# Mutations of an antibody Fv against pyridoxamine 5'-phosphate oxidase

The target was an archaeal pyridoxamine 5'-phosphate oxidase.

Target sequence: MKDTASKVKFSKKEIQFLEQNELCRFATASKKGEPHIVPVSYVFHEGFPYIVTDYGTKKLKNLKQNPHAAILVDTAGTQKLLLISGSVAIIEKGEEYRNLYKIFHEKLDWVKRDPWKEGEAPFVRINPTFKAGWGLRDEK

Starting heavy (HC) and light (LC) variable domains, each numbered sequentially: VH: EVHLVESGGALVKPGGSLKLSCAASGFSLLHAAVSWVRQTPDKRLEWVATIEPLAPAAYYPDSVKGQFTISRDNAKNTLYLQMSSLKSEDTAMYYCSIRMFLSRGYWGQGTSVTVSS VL: DVLMTQTPLSLPVSLGDQASISCKSSQSLDEDDEDIRLEWYLQKPGQSPKLLVYKVSKRASGVPDRFSGSGSGTDFTLKISRVEAEDLGTYYCFQRTQYPYAFGGGTKLEIK

In silico complex, binder last:
């Protein structure tokens, strides 16, 4: 595994919130700053959010020009949300890829039902540099 | 194993309304592009509505916009097509269809709608 | 709106022949930011359509390698290198790159 460490620490409540949800809004921008935001599945693992996407998509083209992204995880009507932003790594093959695939397959039912092979879709790791939350704080 | 089963097709008079259903099993409709496609008696295929994966927004061609409404019930894993102000031109076999993440696509067997006086 | 024109409308063949089906769009399907979502479907008699090719040239799971798709811009082709009896039916191209989505008019592959 490559030496990547999250700069941002998450509280126990934040980790539980991230692990209880599977959907986020995933934001990227072109080199010129044109924004793009779409819903995607994510997995939070060992301090990093990950998504998987197809080749030939706007979000992936944006990340190749501008390797920064944000996710917003929220639950409609509950006033709980967590924004995470940071730099991006794209993982296309190798042992790290195969480990991530196993994690996605174990955690996401749709992956179990629609499996793919190494090389067919890249994973994206967000290395967090910023977070902001609402409704996830302890009062003490 | 993925299965799509349409229902609700009927003979209706012009101006009538009809709601079609597509029950899905073996996968979650939320994670697929889900569509209604119709095949008219001359065997032409016409796209009539789509909801993209993970999104609530629906898209339609001008020919049915304002008259058809596609919806997805994620809890029941069921796709619907609400049709109103039906015309003879709406006579067709109506299929639900999905496109999954990379390579897989499935179609149901279809449900027949006939609009005739 | 993008119109999709398929030719020929009927394609009579002998088994073992090569077959070629053309699909032309009224405007370019090329996208700067995304792959072209141009697909080919086969509908066998009495059946629902089934996906053969997606993203212009990628075969769907379980589709034999005698099927190949190609093209860009406005011109797209499906080729069958050696036609077998199971390949008979009606072929449709479908673009879902630009709303509104559109099918071609179909090409019936049939025995001479």
């Amino acid at each position: 595994m490559k030496d990547t460490a999250s700069k941002v620490k998450f509280s126990k409540k934040e980790i539980q919130f991230l692990e209880q949800n599977e959907l986020c809004r995933f934001a990227t921008a072109s080199k010129k700053g044109e924004p793009h935001i779409v819903p995607v599945s994510y997995v939070f693992h060992e301090g990093f959010p990950y998504i998987v996407t197809d080749y030939g998509t706007k979000k992936l083209k944006n990340l190749k020009q501008n390797p920064h992204a944000a996710i917003l995880v929220d639950t409609a009507g509950t006033q709980k949300l967590l924004l995470i932003s940071g730099s991006v790594a794209i993982i296309e093959k190798g042992e790290e890829y195969r480990n991530l695939y196993k994690i996605f397959h174990e955690k996401l039912d749709w992956v179990k039902r629609d499996p793919w092979k190494e090389g067919e879709a890249p994973f994206v790791r967000i290395n967090p540099t910023f977070k902001a939350g609402w409704g996830l704080r302890d009062e003490k | 194993e993925v299965h799509l089963v349409e229902s609700g097709g009927a003979l209706v008079k012009p101006g009538g309304s009809l709601k079609l259903s597509c029950a899905a099993s073996g996968f979650s409709l939320l994670h697929a592009a889900v569509s209604w496609v119709r095949q008219t008696p001359d065997k032409r295929l016409e796209w009539v509505a789509t909801i993209e994966p993970l999104a609530p927004a629906a898209y339609y061609p001008d020919s049915v916009k304002g008259q058809f409404t596609i919806s997805r019930d994620n809890a029941k894993n069921t796709l619907y097509l609400q049709m109103s102000s039906l015309k003879s031109e709406d006579t067709a076999m109506y299929y639900c269809s999905i496109r999954m993440f990379l390579s897989r696509g499935y179609w149901g067997q279809g449900t027949s709608v006939t609009v005739s006086s | 709106d993008v119109l999709m024109t398929q030719t020929p409308l009927s394609l009579p063949v002998s088994l073992g022949d090569q077959a070629s089906i053309s699909c032309k769009s009224s405007q370019s399907l090329d996208e700067d930011d995304e792959d072209i979502r141009l697909e080919w479907y086969l509908q066998k008699p009495g059946q629902s359509p089934k996906l053969l090719v997606y993203k212009v040239s990628k075969r769907a799971s379980g589709v034999p390698d005698r099927f190949s798709g190609s093209g860009s811009g406005t011109d797209f082709t499906l080729k069958i290198s050696r036609v077998e009896a199971e390949d008979l039916g009606t072929y449709y191209c479908f673009q879902r790159t630009q709303y509104p989505y559109a099918f071609g008019g179909g090409t019936k592959l049939e025995i001479k």

All structures and binding outcomes described here were computed, and none came from an assay.

## HC p.His31Asn, p.Phe101Tyr; LC p.Asp32Thr, p.Asp33Gly

Computationally, the binder carrying these four mutations bound very unfavorably compared with the running best, the starting design. Originally, HC His31 lay against target Trp110, and HC Phe101, in CDR-H3, packed among target Val52, Thr53, Asp54, Trp110, Trp116 and Ala121. In CDR-L1, LC Asp32 hydrogen-bonded to target Lys61, and LC Asp33 formed salt bridges with target Lys58 and Lys61. The mutant could not be placed reliably, and no single mutation could be blamed.

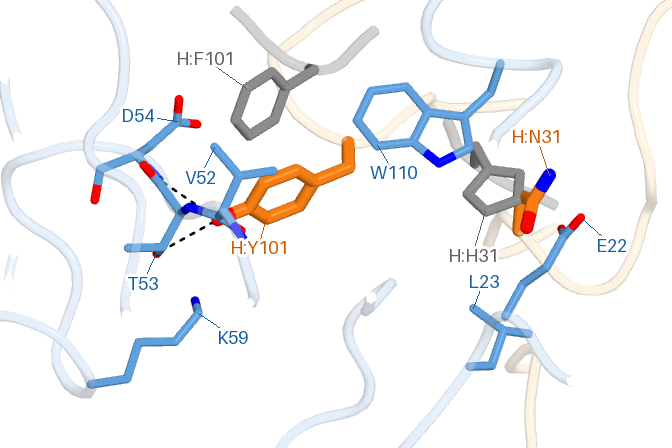
HC p.Phe101Tyr and p.His31Asn near target Leu23, Val52 and Trp110, with old side chains gray, new ones orange and target residues blue. Throughout, dashed lines are the polar contacts of just the one model drawn; the text follows the consensus of the predictions, so the two can differ.

## HC p.Ser28Lys

The binder bearing HC p.Ser28Lys was predicted to underperform the running best. The CDR-H1 serine had made no stable contact, and lysine only grazed target Glu22. HC Leu30 gained packing on target Leu23, while HC Leu102 lost target Ala121. These small shifts did not clearly explain the decline.

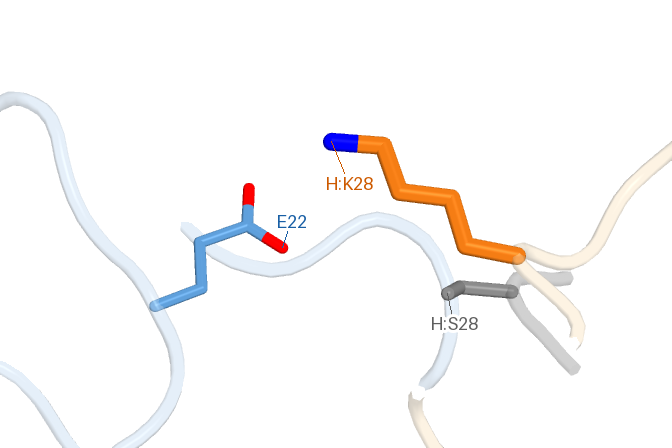
HC p.Ser28Lys beside target Glu22, with the old binder superposed on the new pose.

## HC p.Phe27Ile, p.Leu54Val

After HC p.Phe27Ile and p.Leu54Val, the binder was predicted to hold the target far more loosely than the running best did. HC Leu54, in CDR-H2, had covered target Leu23, Pro39 and Val40, whereas the shorter valine reached only Pro39. HC Ile27 lost phenylalanine's faint contact with target Arg113. HC His31 and Arg104 gained hydrogen bonds, but HC Phe101 lost its backbone bond to target Asp114. Poorer coverage of the hydrophobic patch may have contributed.

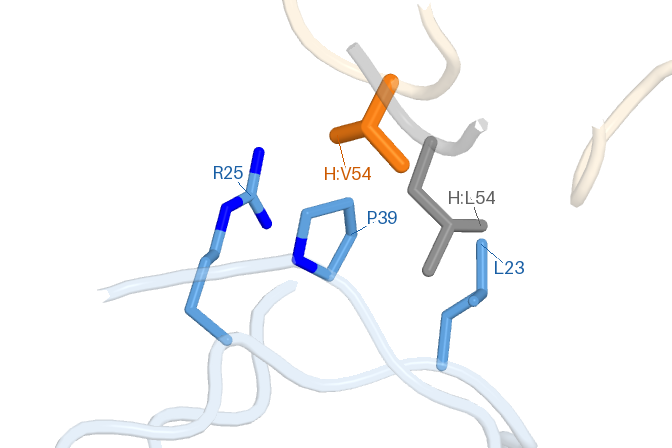
HC p.Leu54Val near target Leu23 and Pro39, with the old binder superposed on the new pose.

## HC p.Gly26Arg, p.Leu54Phe, p.Ala55Gly; LC p.Asp33His

Computationally, the binder carrying this set bound much less favorably than the running best. HC Arg26 packed on target Arg113, which glycine had only brushed, but this brought like charges together. HC Phe54 kept target Leu23 and Pro39 but missed Val40, and HC Gly55 lost a marginal contact with Pro39. LC His33 gave up both salt bridges, and the backbone bond between LC Asp35 and target Gly56 disappeared. The cost could not be apportioned among the mutations.

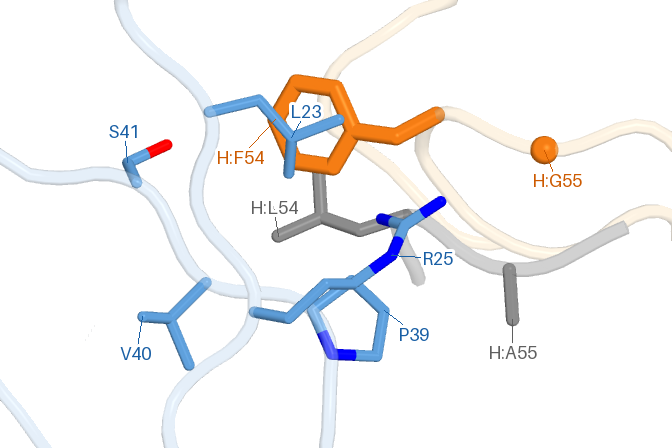
HC p.Leu54Phe and p.Ala55Gly near target Leu23, Pro39 and Val40.

## HC p.Phe27Glu, p.His31Leu, p.Phe101Val; LC p.Glu34Leu

The binder bearing these mutations was predicted to fall far short of the running best. No dependable pose emerged. HC Phe27 had skimmed target Arg113, HC His31 had contacted target Trp110, and LC Glu34 had rested on target Thr57 and Lys58. Valine was plausibly too small to replace the extensively packed HC Phe101 ring, although it was not tested alone.

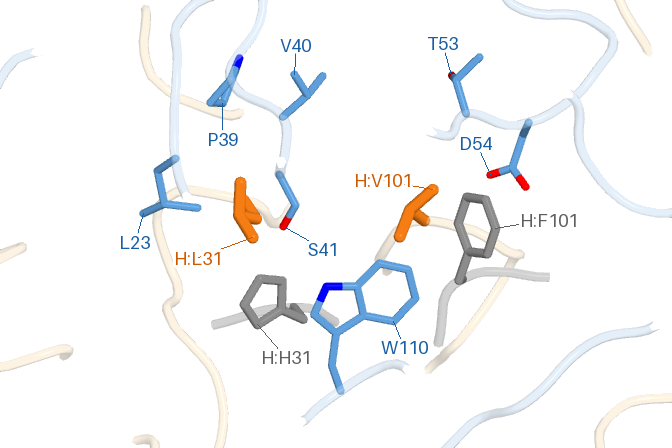
HC p.Phe101Val and p.His31Leu near target Thr53, Asp54 and Trp110.

## HC p.Gly26Asp, p.Arg104His; LC p.Asp32Arg, p.Lys55Gly

After these mutations, the modelled hold on the target was much looser than that of the running best. The binding geometry was unresolved. HC Gly26 and Arg104 had only skirted target Arg113, the latter also Asp114. LC Lys55, in CDR-L2, had formed a salt bridge with target Asp54 and a hydrogen bond to the Tyr55 backbone, neither possible for a glycine side chain. LC Arg32 also put positive charge where aspartate had faced target Lys61. Either could have hurt.

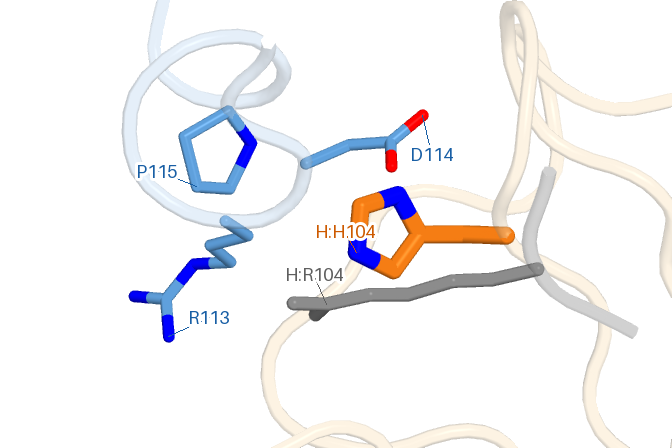
HC p.Arg104His near target Arg113, Asp114 and Pro115.

## HC p.Phe101Tyr

Computationally, the binder carrying HC p.Phe101Tyr alone bound far less favorably than the running best. One added hydroxyl was enough to leave no credible pose. The pocket formed by target residues including Val52, Trp110, Trp116 and Ala121 probably lacked room or a hydrogen-bonding partner for it. This mutation could by itself have accounted for the first candidate's result.

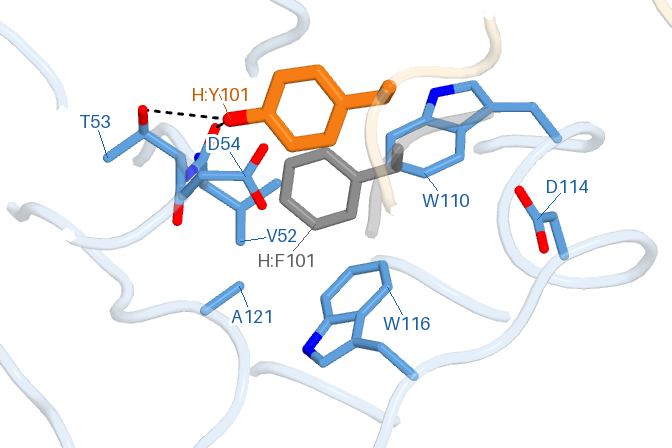
HC p.Phe101Tyr among target Val52, Trp110, Trp116 and Ala121.

## HC p.Leu30Thr, p.Leu102Arg, p.Arg104Ala; LC p.Asp35Ser

The binder bearing this combination was predicted to underperform the running best by a wide margin. Its position on the target was uncertain. HC Leu102 had packed on target Asp54, Trp116, Glu120 and Ala121, and LC Asp35 had lain against target Gly56. HC Leu30 and Arg104 had made only glancing contacts. Despite the nearby acids, arginine may have fitted poorly in the leucine's place.

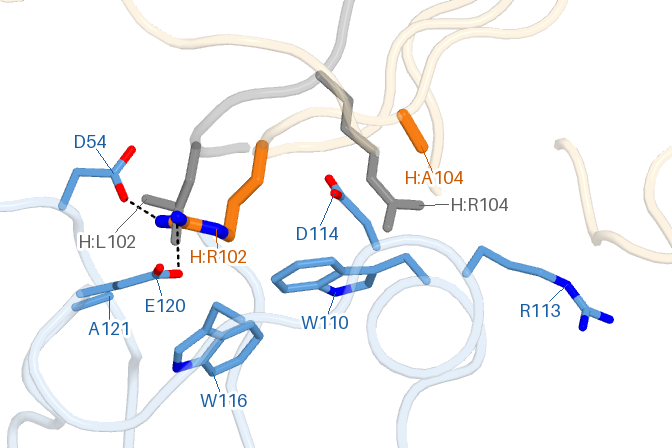
HC p.Leu102Arg and p.Arg104Ala near target Asp114, Trp116 and Glu120.

## HC p.Met100Thr; LC p.Asp33Gly

After HC p.Met100Thr and LC p.Asp33Gly, the binder was predicted to hold the target more tightly than the running best did, and replaced it. HC Thr100 kept methionine's packing on target Asp114 and added a hydrogen bond, while HC Phe101 lost its backbone bond to that residue. HC Leu102 lost some packing. LC Gly33 surrendered both salt bridges and a backbone bond, which were evidently dispensable here. A short hydroxyl side chain may have suited the target carboxylate, but neither mutation was isolated.

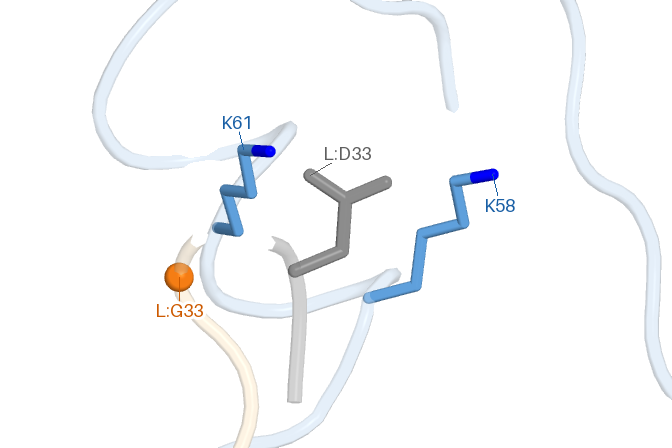
LC p.Asp33Gly beside target Lys58 and Lys61.

## HC p.Leu102Tyr, p.Arg104Gly, p.Tyr106Leu; LC p.Lys55Phe

Computationally, the binder carrying these mutations bound very unfavorably compared with the new running best. No trustworthy complex was obtained. In the running best, HC Arg104 now formed salt bridges with target Asp114 and Glu120 and bonded to the Pro115 backbone. HC Leu102 packed on target Trp116 and Glu120, and HC Tyr106 grazed Asp114. Removing both HC Arg104 and LC Lys55 stripped away the charged partners of three target acids, a likely contributor.

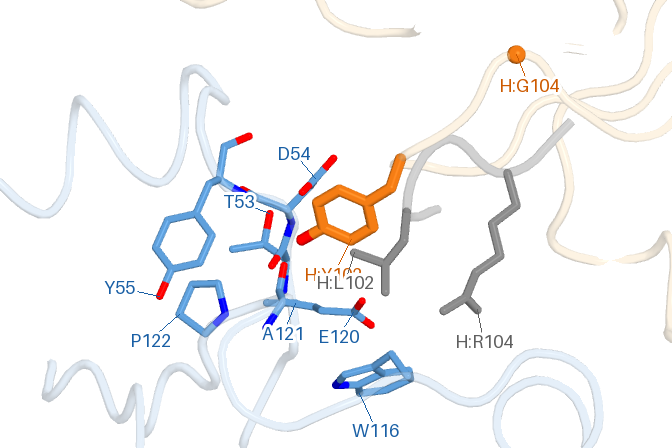
HC p.Leu102Tyr and p.Arg104Gly near target Asp54, Trp116 and Glu120, with the variant superposed on the earlier pose.

## LC p.Glu34Val

The binder bearing LC p.Glu34Val was predicted to outperform the running best and was carried forward. Glutamate had packed on target Thr57 and Lys58 without a salt bridge. Valine kept both contacts and added Lys61 in this model. A compact nonpolar side chain probably suited the threonine methyl and the lysine hydrocarbon stems better than an unpaired charge did.

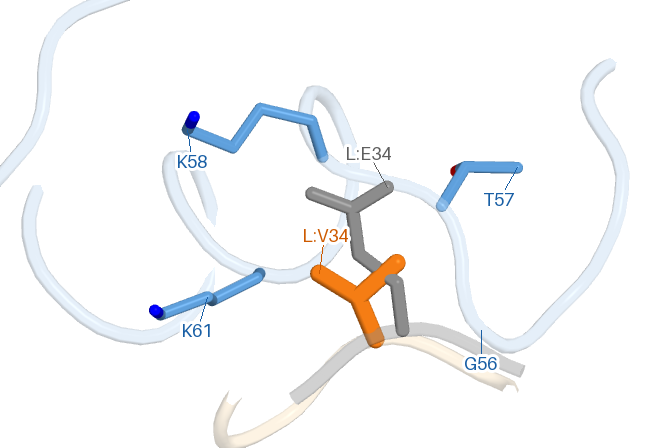
LC p.Glu34Val near target Thr57, Lys58 and Lys61.

## HC p.Leu30Phe, p.Ala55Ser, p.Pro56Asp; LC p.Arg96Tyr

After these mutations, the binder was predicted to grip the target more tightly than the running best did, and all four were retained. HC Phe30 newly brushed target Leu23, and HC Ser55 grazed target Pro39 as alanine had. HC position 56 and LC position 96 made no persistent contact before or after. The contacts did not explain the gain.

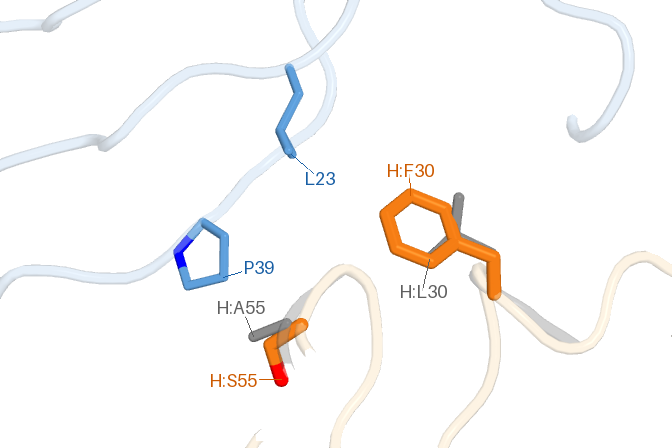
HC p.Ala55Ser and p.Leu30Phe near target Leu23 and Pro39.

## HC p.Leu54Tyr, p.Phe101Tyr, p.Leu102Pro; LC p.Asp35Glu

Computationally, the binder carrying this set bound much less favorably than the running best. It could not be positioned with confidence. The mutations altered HC Leu54 on the hydrophobic patch, HC Leu102 against target Asp54 and Trp116, and LC Asp35 at target Gly56. HC p.Phe101Tyr had already been damaging alone, so little could be inferred about the other three.

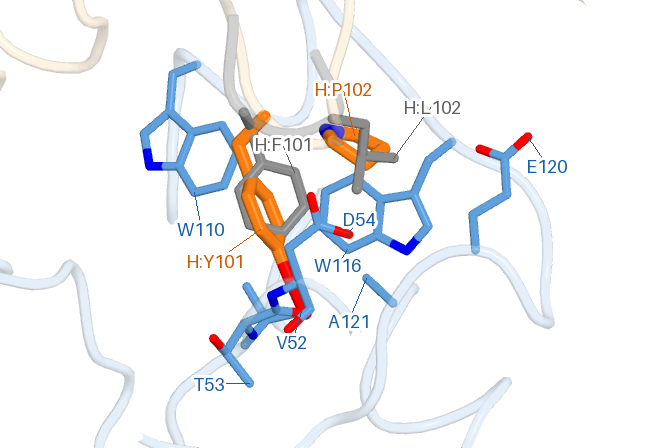
HC p.Phe101Tyr and p.Leu102Pro near target Val52, Asp54, Trp110 and Trp116.

## HC p.Phe101Ala; LC p.Glu31Asp, p.Val34Ile, p.Asp35Asn

The binder bearing these mutations was predicted to perform far below the running best. HC Ala101 merely grazed target Trp110 and Asp114, and HC Phe27 gained packing on Trp110. LC position 31 shifted a faint contact from target Lys58 to Lys61. LC Ile34 kept target Thr57 and exchanged Lys58 for Gly56 and Lys61. LC Asn35 kept the Gly56 bond and added one to the target Tyr55 backbone. Since the LC stayed engaged, the vacated phenylalanine pocket was the likeliest cause.

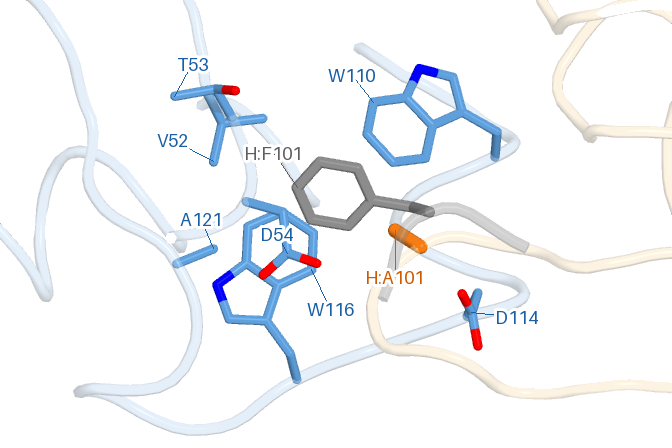
HC p.Phe101Ala among target Val52, Trp110, Asp114 and Trp116.

## HC p.Ser28Leu; LC p.Asp32Ala

After HC p.Ser28Leu and LC p.Asp32Ala, the binder was predicted to hold the target about as tightly as the running best, which remained in place. HC Leu28 packed on target Asp109, Trp110 and Arg113, where serine had only brushed Arg113, yet the pair brought no net gain. LC Ala32 preserved the hydrogen bond to target Lys61, which came from the binder's backbone and did not need the carboxylate.

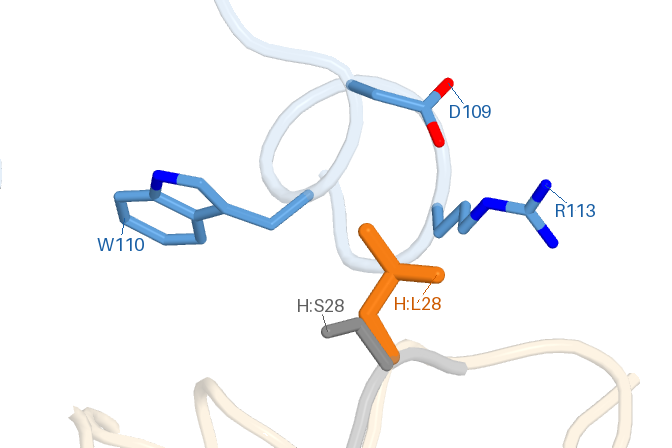
HC p.Ser28Leu near target Asp109, Trp110 and Arg113.

## The overall best design

The best design carried HC p.Leu30Phe, p.Ala55Ser, p.Pro56Asp and p.Met100Thr with LC p.Asp33Gly, p.Glu34Val and p.Arg96Tyr. It was predicted to bind far better than the starting design, through a confidently modelled interface.

Final sequences: VH: EVHLVESGGALVKPGGSLKLSCAASGFSLFHAAVSWVRQTPDKRLEWVATIEPLSDAAYYPDSVKGQFTISRDNAKNTLYLQMSSLKSEDTAMYYCSIRTFLSRGYWGQGTSVTVSS VL: DVLMTQTPLSLPVSLGDQASISCKSSQSLDEDGVDIRLEWYLQKPGQSPKLLVYKVSKRASGVPDRFSGSGSGTDFTLKISRVEAEDLGTYYCFQYTQYPYAFGGGTKLEIK

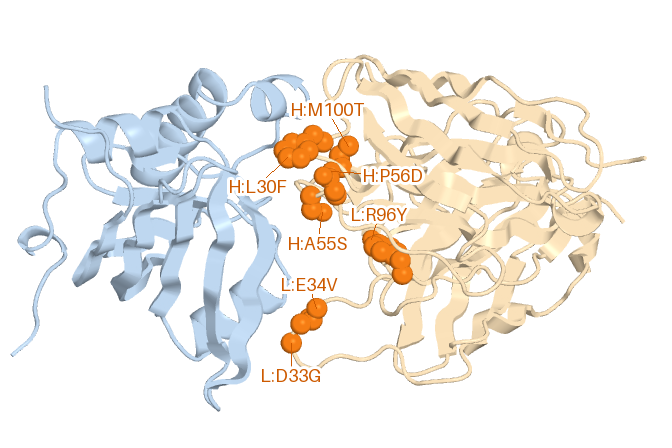
The final complex, with the target pale blue, the binder pale orange and side chains differing from the start as orange spheres.

## What the predictions favored

The predictions favored phenylalanine at HC 101, filling the pocket around target Val52, Trp110 and Trp116. Every candidate with tyrosine, valine or alanine there fared far worse, although only tyrosine was tested alone. Leucines at HC 54 and 102 covered the target's Leu23, Pro39 and Val40 patch and its Trp116. Their replacements, always combined with other mutations, never helped. HC Phe27 and His31 added packing on target Arg113 and Trp110, respectively.

The target's acids were best met by hydrogen-bond donors and positive charge: HC Thr100 at Asp114, HC Arg104 at Asp114 and Glu120, and LC Lys55 at Asp54. Around target Gly56 to Lys61, the predictions favored backbone hydrogen bonds from LC 32 and 35 and a small nonpolar side chain at LC 34, with no need for salt bridges from LC 33. They argued against lysine at HC 28, against removing the basic partners of the target's acids and, most clearly, against altering HC Phe101.